Side-chain substitutions in a minibinder against the glutamate mutase sigma subunit

The starting design was an 88-residue minibinder that laid two helices across the sigma subunit of glutamate mutase from Carboxydothermus hydrogenoformans. All structures here were predicted, and every verdict on binding was computed from their interfaces rather than measured.

Target sequence: MKEVNLVLGVIGADVHAIGNKILEYALTNAGFKVHNLGVMVSQEEFVKAALETDAKAVLVSSLYGHGEIDCRGLKEKFIEAGLDDVLLYVGGNLVVGKQDFSEVERKFKAMGFDRVFPPGTMPEEAIKALKEDLGLM

Starting binder: GRFTQEETEAAIDEILEALRLMRELIAQPNAAGMTRAAFLFVKELFDDALREIAYVKERSPDDPAVERLRRQAEREYREFLEDARRRQ

The binder's first helix ran from the target loops bearing Y64, H66 and N93, past H16 and I18, to M122 and Y25. Its second helix lay against the target helix carrying I18, K21, I22 and Y25. There, binder F41 and L45 supplied hydrophobic packing, E44 and D48 formed salt bridges with target K21, and binder E52 hydrogen-bonded to target H16 and the backbone of A17 and I18. Each mutant was made from, and compared with, the best design so far, called the template.

1. The first mutant changed A to I at position 38, F to W at 41 and A to I at 49, and was a poorer predicted binder. On the second helix, F41 had rested against target K21 and Y25, while the alanines had grazed target Y25 and I18. The mutant could not be placed reliably on the target. Crowding by larger side chains was plausible, but no single substitution could be blamed.

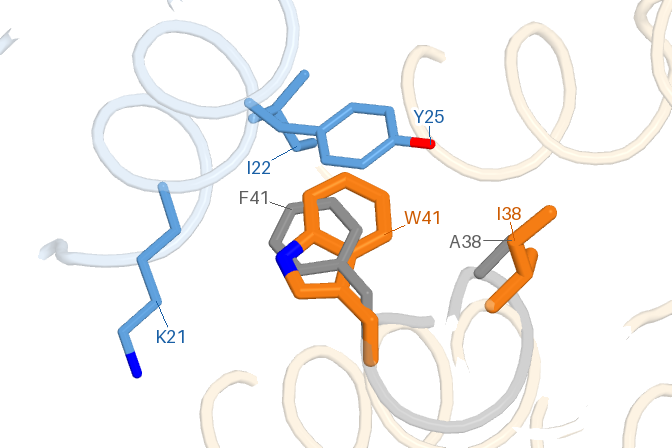
Binder F to W at 41 and A to I at 38 beside target K21, I22 and Y25, with old side chains gray, new ones orange and target residues blue. In every panel, a dashed line is a polar contact in that particular model; only those that persist from model to model count as bonds in the text.

2. Substituting A to M at position 11, E to Q at 17 and D to Y at 48 left predicted binding about level. On the first helix, M11 lay against target Y64 as alanine had, and Q17 hydrogen-bonded to the backbone of target G120. Binder Y48 leaned on target H16 and K21, but both salt bridges to that lysine disappeared. Gains and losses may have cancelled, and the template stayed.

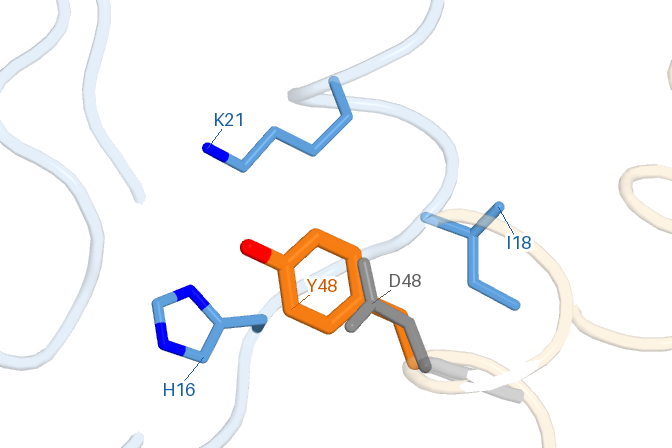
Binder D to Y at 48, with target H16, I18 and K21.

3. E to Q at position 7 made little predicted difference. Near the start of the first helix, the glutamate had hydrogen-bonded to target H66, which glutamine only brushed. Elsewhere, binder E9 gained a salt bridge to target K98, while binder E14 came near the like charge of target D14. The H66 bond seemed dispensable or compensated, and E7 was retained.

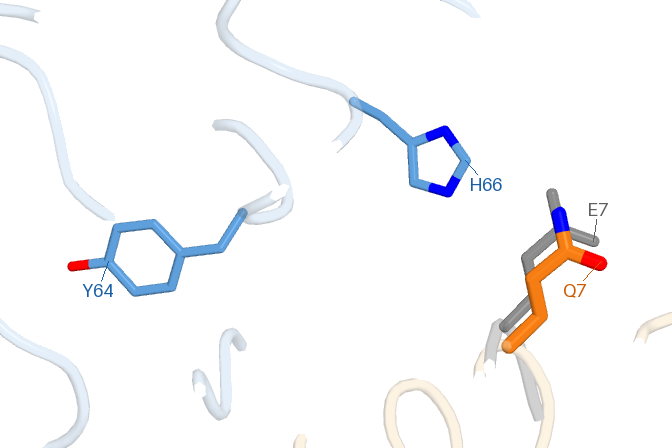
Binder E to Q at 7, near target Y64 and H66.

4. F to A at position 41 was predicted to diminish binding, and was dropped. The substitution removed the ring that had covered target K21 and Y25, and no trustworthy bound arrangement emerged. As the only change, it suggested that the second helix depended on this packing, which a methyl group would be too short to supply.

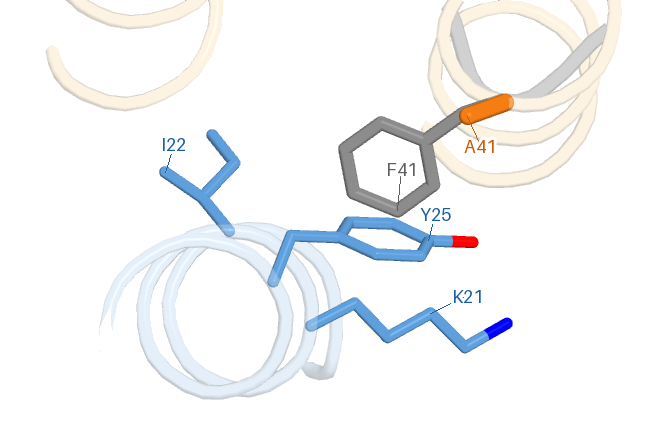
Binder F to A at 41, facing target K21, I22 and Y25.

5. A to T at position 10, L to W at 45 and E to Q at 52 together gave a predicted loss. Binder A10 had touched target Y64, and binder L45 had nestled among target I18, K21 and I22. E52 had bonded to the start of that target helix, where exposed backbone NH groups suit a carboxylate. Tryptophan may have been too bulky, or glutamine a weaker partner, but the modelled complex was too uncertain to tell. The starting design remained the template.

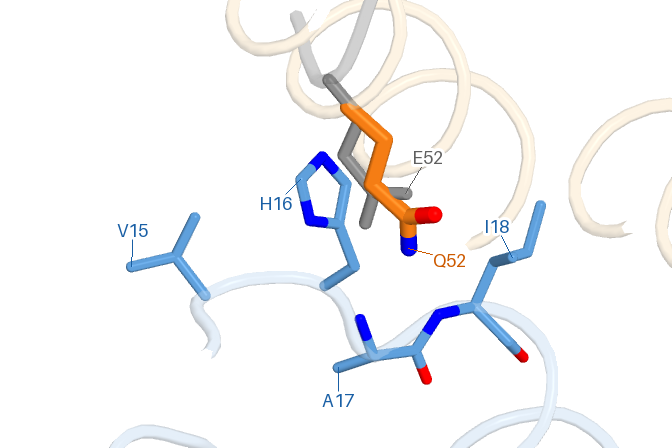
Binder E to Q at 52, with target V15, H16, A17 and I18.

6. I to E at position 15 produced a better predicted binder, which became the template. Midway along the first helix, isoleucine had simply rested against target H16. Glutamate kept that contact and added a hydrogen bond, while binder M22 settled against target I18. Giving the histidine ring another polar partner probably helped.

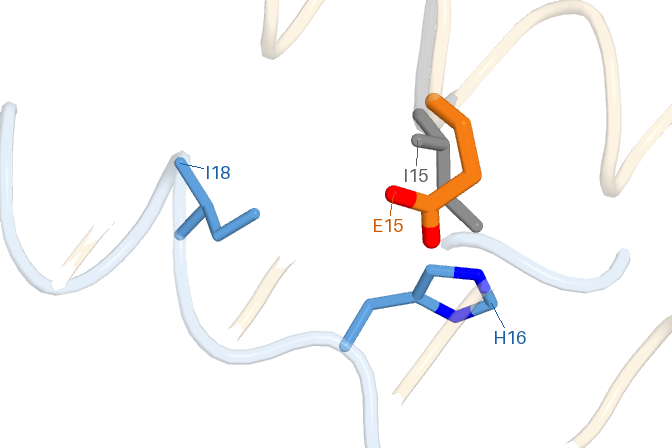
Binder I to E at 15, beside target H16 and I18.

7. With E to T at position 14 came a slight predicted gain, and the substitution was carried forward. Both side chains sat against target H16 and L63, but threonine also hydrogen-bonded to target N93 and the L63 backbone, which the template's glutamate did not. A short hydroxyl side chain appeared to fit these loops a little better.

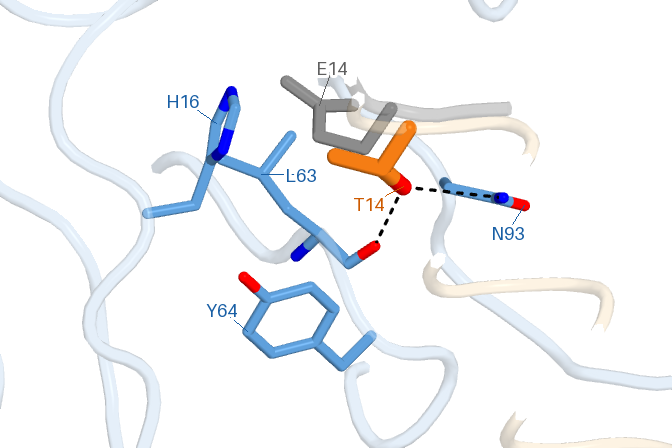
Binder E to T at 14, among target H16, L63, Y64 and N93.

8. The next mutant combined A to N at position 11, E back to I at 15 and E to N at 17, for a large predicted gain. Binder A11 had touched only target Y64; asparagine kept that contact and reached target H16, packing against it and forming a hydrogen bond. Position 15 gave up its own bond to H16, and N17 lay against target G120 much as glutamate had. The histidine may have been better served from position 11, although no mutant isolated that effect. All three substitutions entered the template.

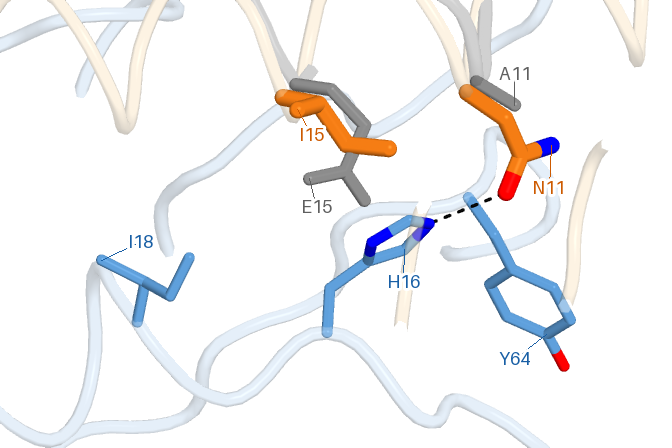
Binder A to N at 11 and E to I at 15, with target H16, I18 and Y64.

9. A to V at position 10, A to S at 18 and A to N at 38 were jointly predicted to boost binding, and all were kept. Where A10 had made a backbone hydrogen bond to target N93, valine fitted against target Y64, N93 and V96. Binder S18 preserved the contact with target I18, and N38 hydrogen-bonded to target Y25, which alanine had not steadily reached. Binder D13 also gained a bond to N93. Fuller packing, the new bonds or both could have accounted for the gain.

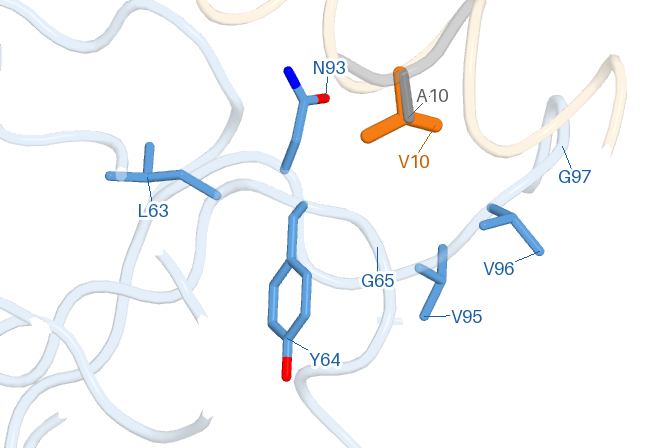
Binder A to V at 10, with target residues including Y64, N93 and V96.

10. Changing P to I at position 29 yielded a better predicted binder and a new template. At the far end of the first helix, proline had made no consistent target contact, and isoleucine only skimmed target Y25. Binder N38 gained packing against that tyrosine, while L45 lost touch with target I18. These contacts hardly explained the result; removing proline may have steadied the helix end.

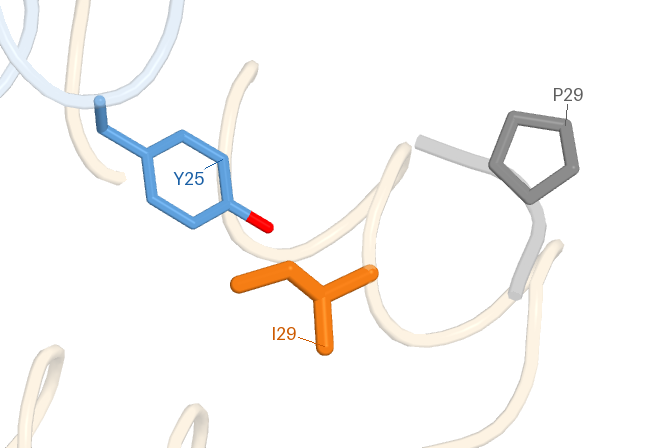
Binder P to I at 29 near target Y25, with the old binder superimposed on the new pose.

11. N to Q at position 38 was essentially neutral for predicted binding, so asparagine stayed. The longer amide still hydrogen-bonded to target Y25, though it no longer packed against it. The position apparently tolerated either length.

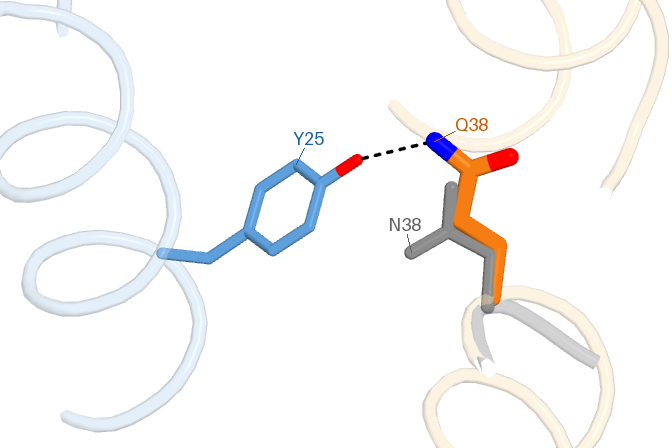
Binder N to Q at 38, beside target Y25.

12. S to D at position 18, E to V at 24 and A to G at 32 made a poorer predicted binder, which was set aside. Binder D18 stayed against target I18 and added a hydrogen bond to the G19 backbone. V24 still touched target M122, and position 32 remained out of steady contact. However, binder E7 lost its bond to target H66, and V10 lost packing against target N93 and V96, despite regaining a backbone bond to N93. Partly burying a charge, or loosening the helix with valine and glycine, may have outweighed the new bonds.

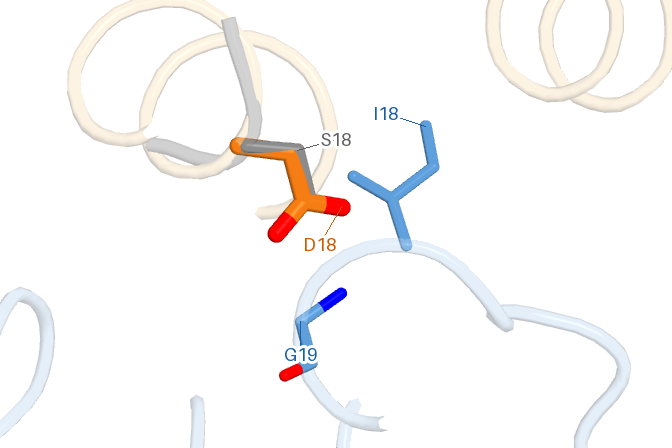
Binder S to D at 18, with target I18 and G19.

13. I to W at position 29, D to F at 48 and A to V at 49 led to a predicted loss, leaving the template unchanged. Each new side chain found target surface: W29 on Y25, F48 on A17, I18 and K21, and V49 on I18. Yet the salt bridge from D48 to target K21 vanished, binder F41 slipped off that lysine, and binder L25 and N38 stopped packing against target Y25. The added bulk may have displaced useful contacts. The missing bridge alone was a doubtful explanation, since the mutant with tyrosine at 48 had held level without it.

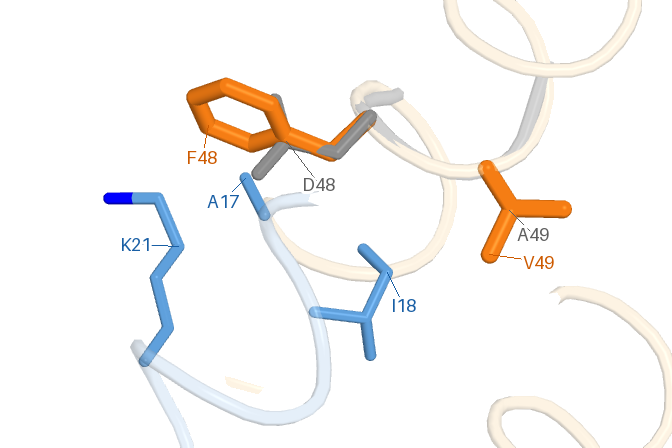
Binder D to F at 48 and A to V at 49, facing target A17, I18 and K21.

14. After I to M at position 29, predicted binding was much the same, and isoleucine was retained. Methionine lay against target Y25 more fully, to no evident benefit. This fitted the idea that the earlier gain here owed more to losing proline than to touching the tyrosine.

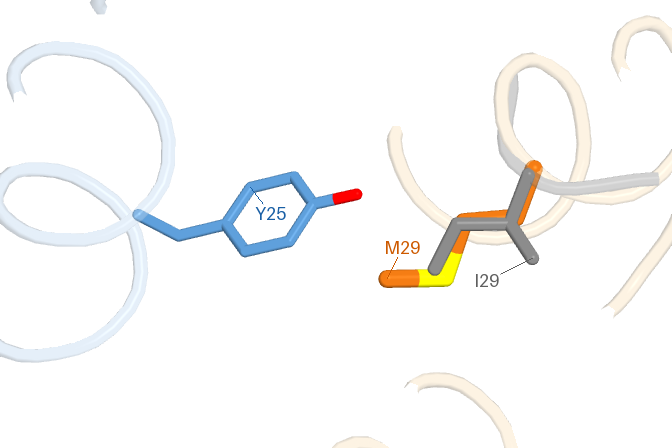
Binder I to M at 29, next to target Y25.

15. I to S at position 15 brought neither a clear predicted gain nor a loss, and was not adopted. Serine lost isoleucine's contact with target H16, which also lost its packing with binder N11 and its hydrogen bond with E52. New contacts elsewhere, including a salt bridge from binder E9 to target K98, may have compensated.

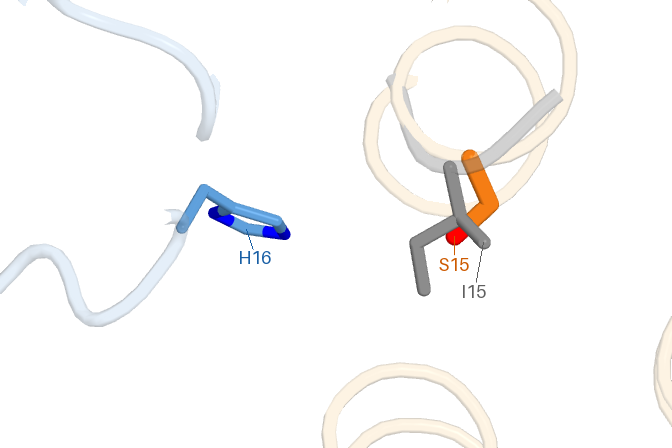
Binder I to S at 15, with target H16.

The best design overall was the tenth mutant, a far better predicted binder than the start, with a confidently modelled interface. It differed from the start by carrying V10, N11, T14, N17, S18, I29 and N38.

Final binder: GRFTQEETEVNIDTILNSLRLMRELIAQINAAGMTRANFLFVKELFDDALREIAYVKERSPDDPAVERLRRQAEREYREFLEDARRRQ

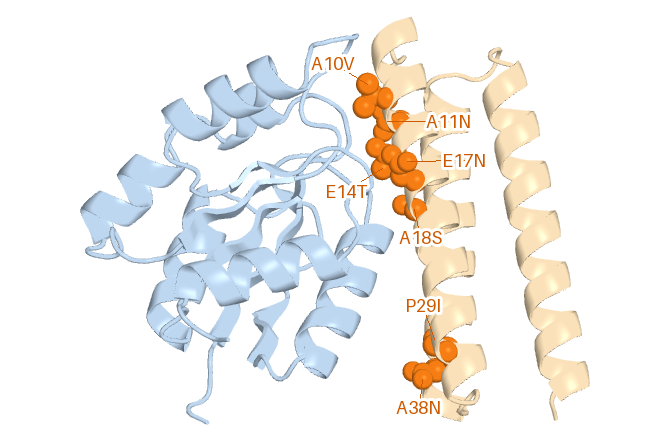
The whole final complex, with the target pale blue, the binder pale orange and side chains that differ from the start as orange spheres.

What, then, did this target want? The predictions favored polar partners around its H16, supplied by binder N11 and E52, with a compact threonine at 14 bonding to target L63 and N93. They favored hydrophobic packing from binder F41 and L45 along the target helix, beside acidic residues at 44 and 48 facing target K21. The best design also placed valine at 10 against the target loops and an amide at 38 beside target Y25. Single substitutions supported F41, T14 and replacing proline at 29, whereas most other preferences rested on grouped changes or contacts alone. Positions 7 and 15 were more forgiving.

The predictions disfavored stripping the ring from position 41, keeping proline at 29, and combinations that loaded the second helix with larger hydrophobic side chains. Extra contact alone did not reliably bring a predicted gain.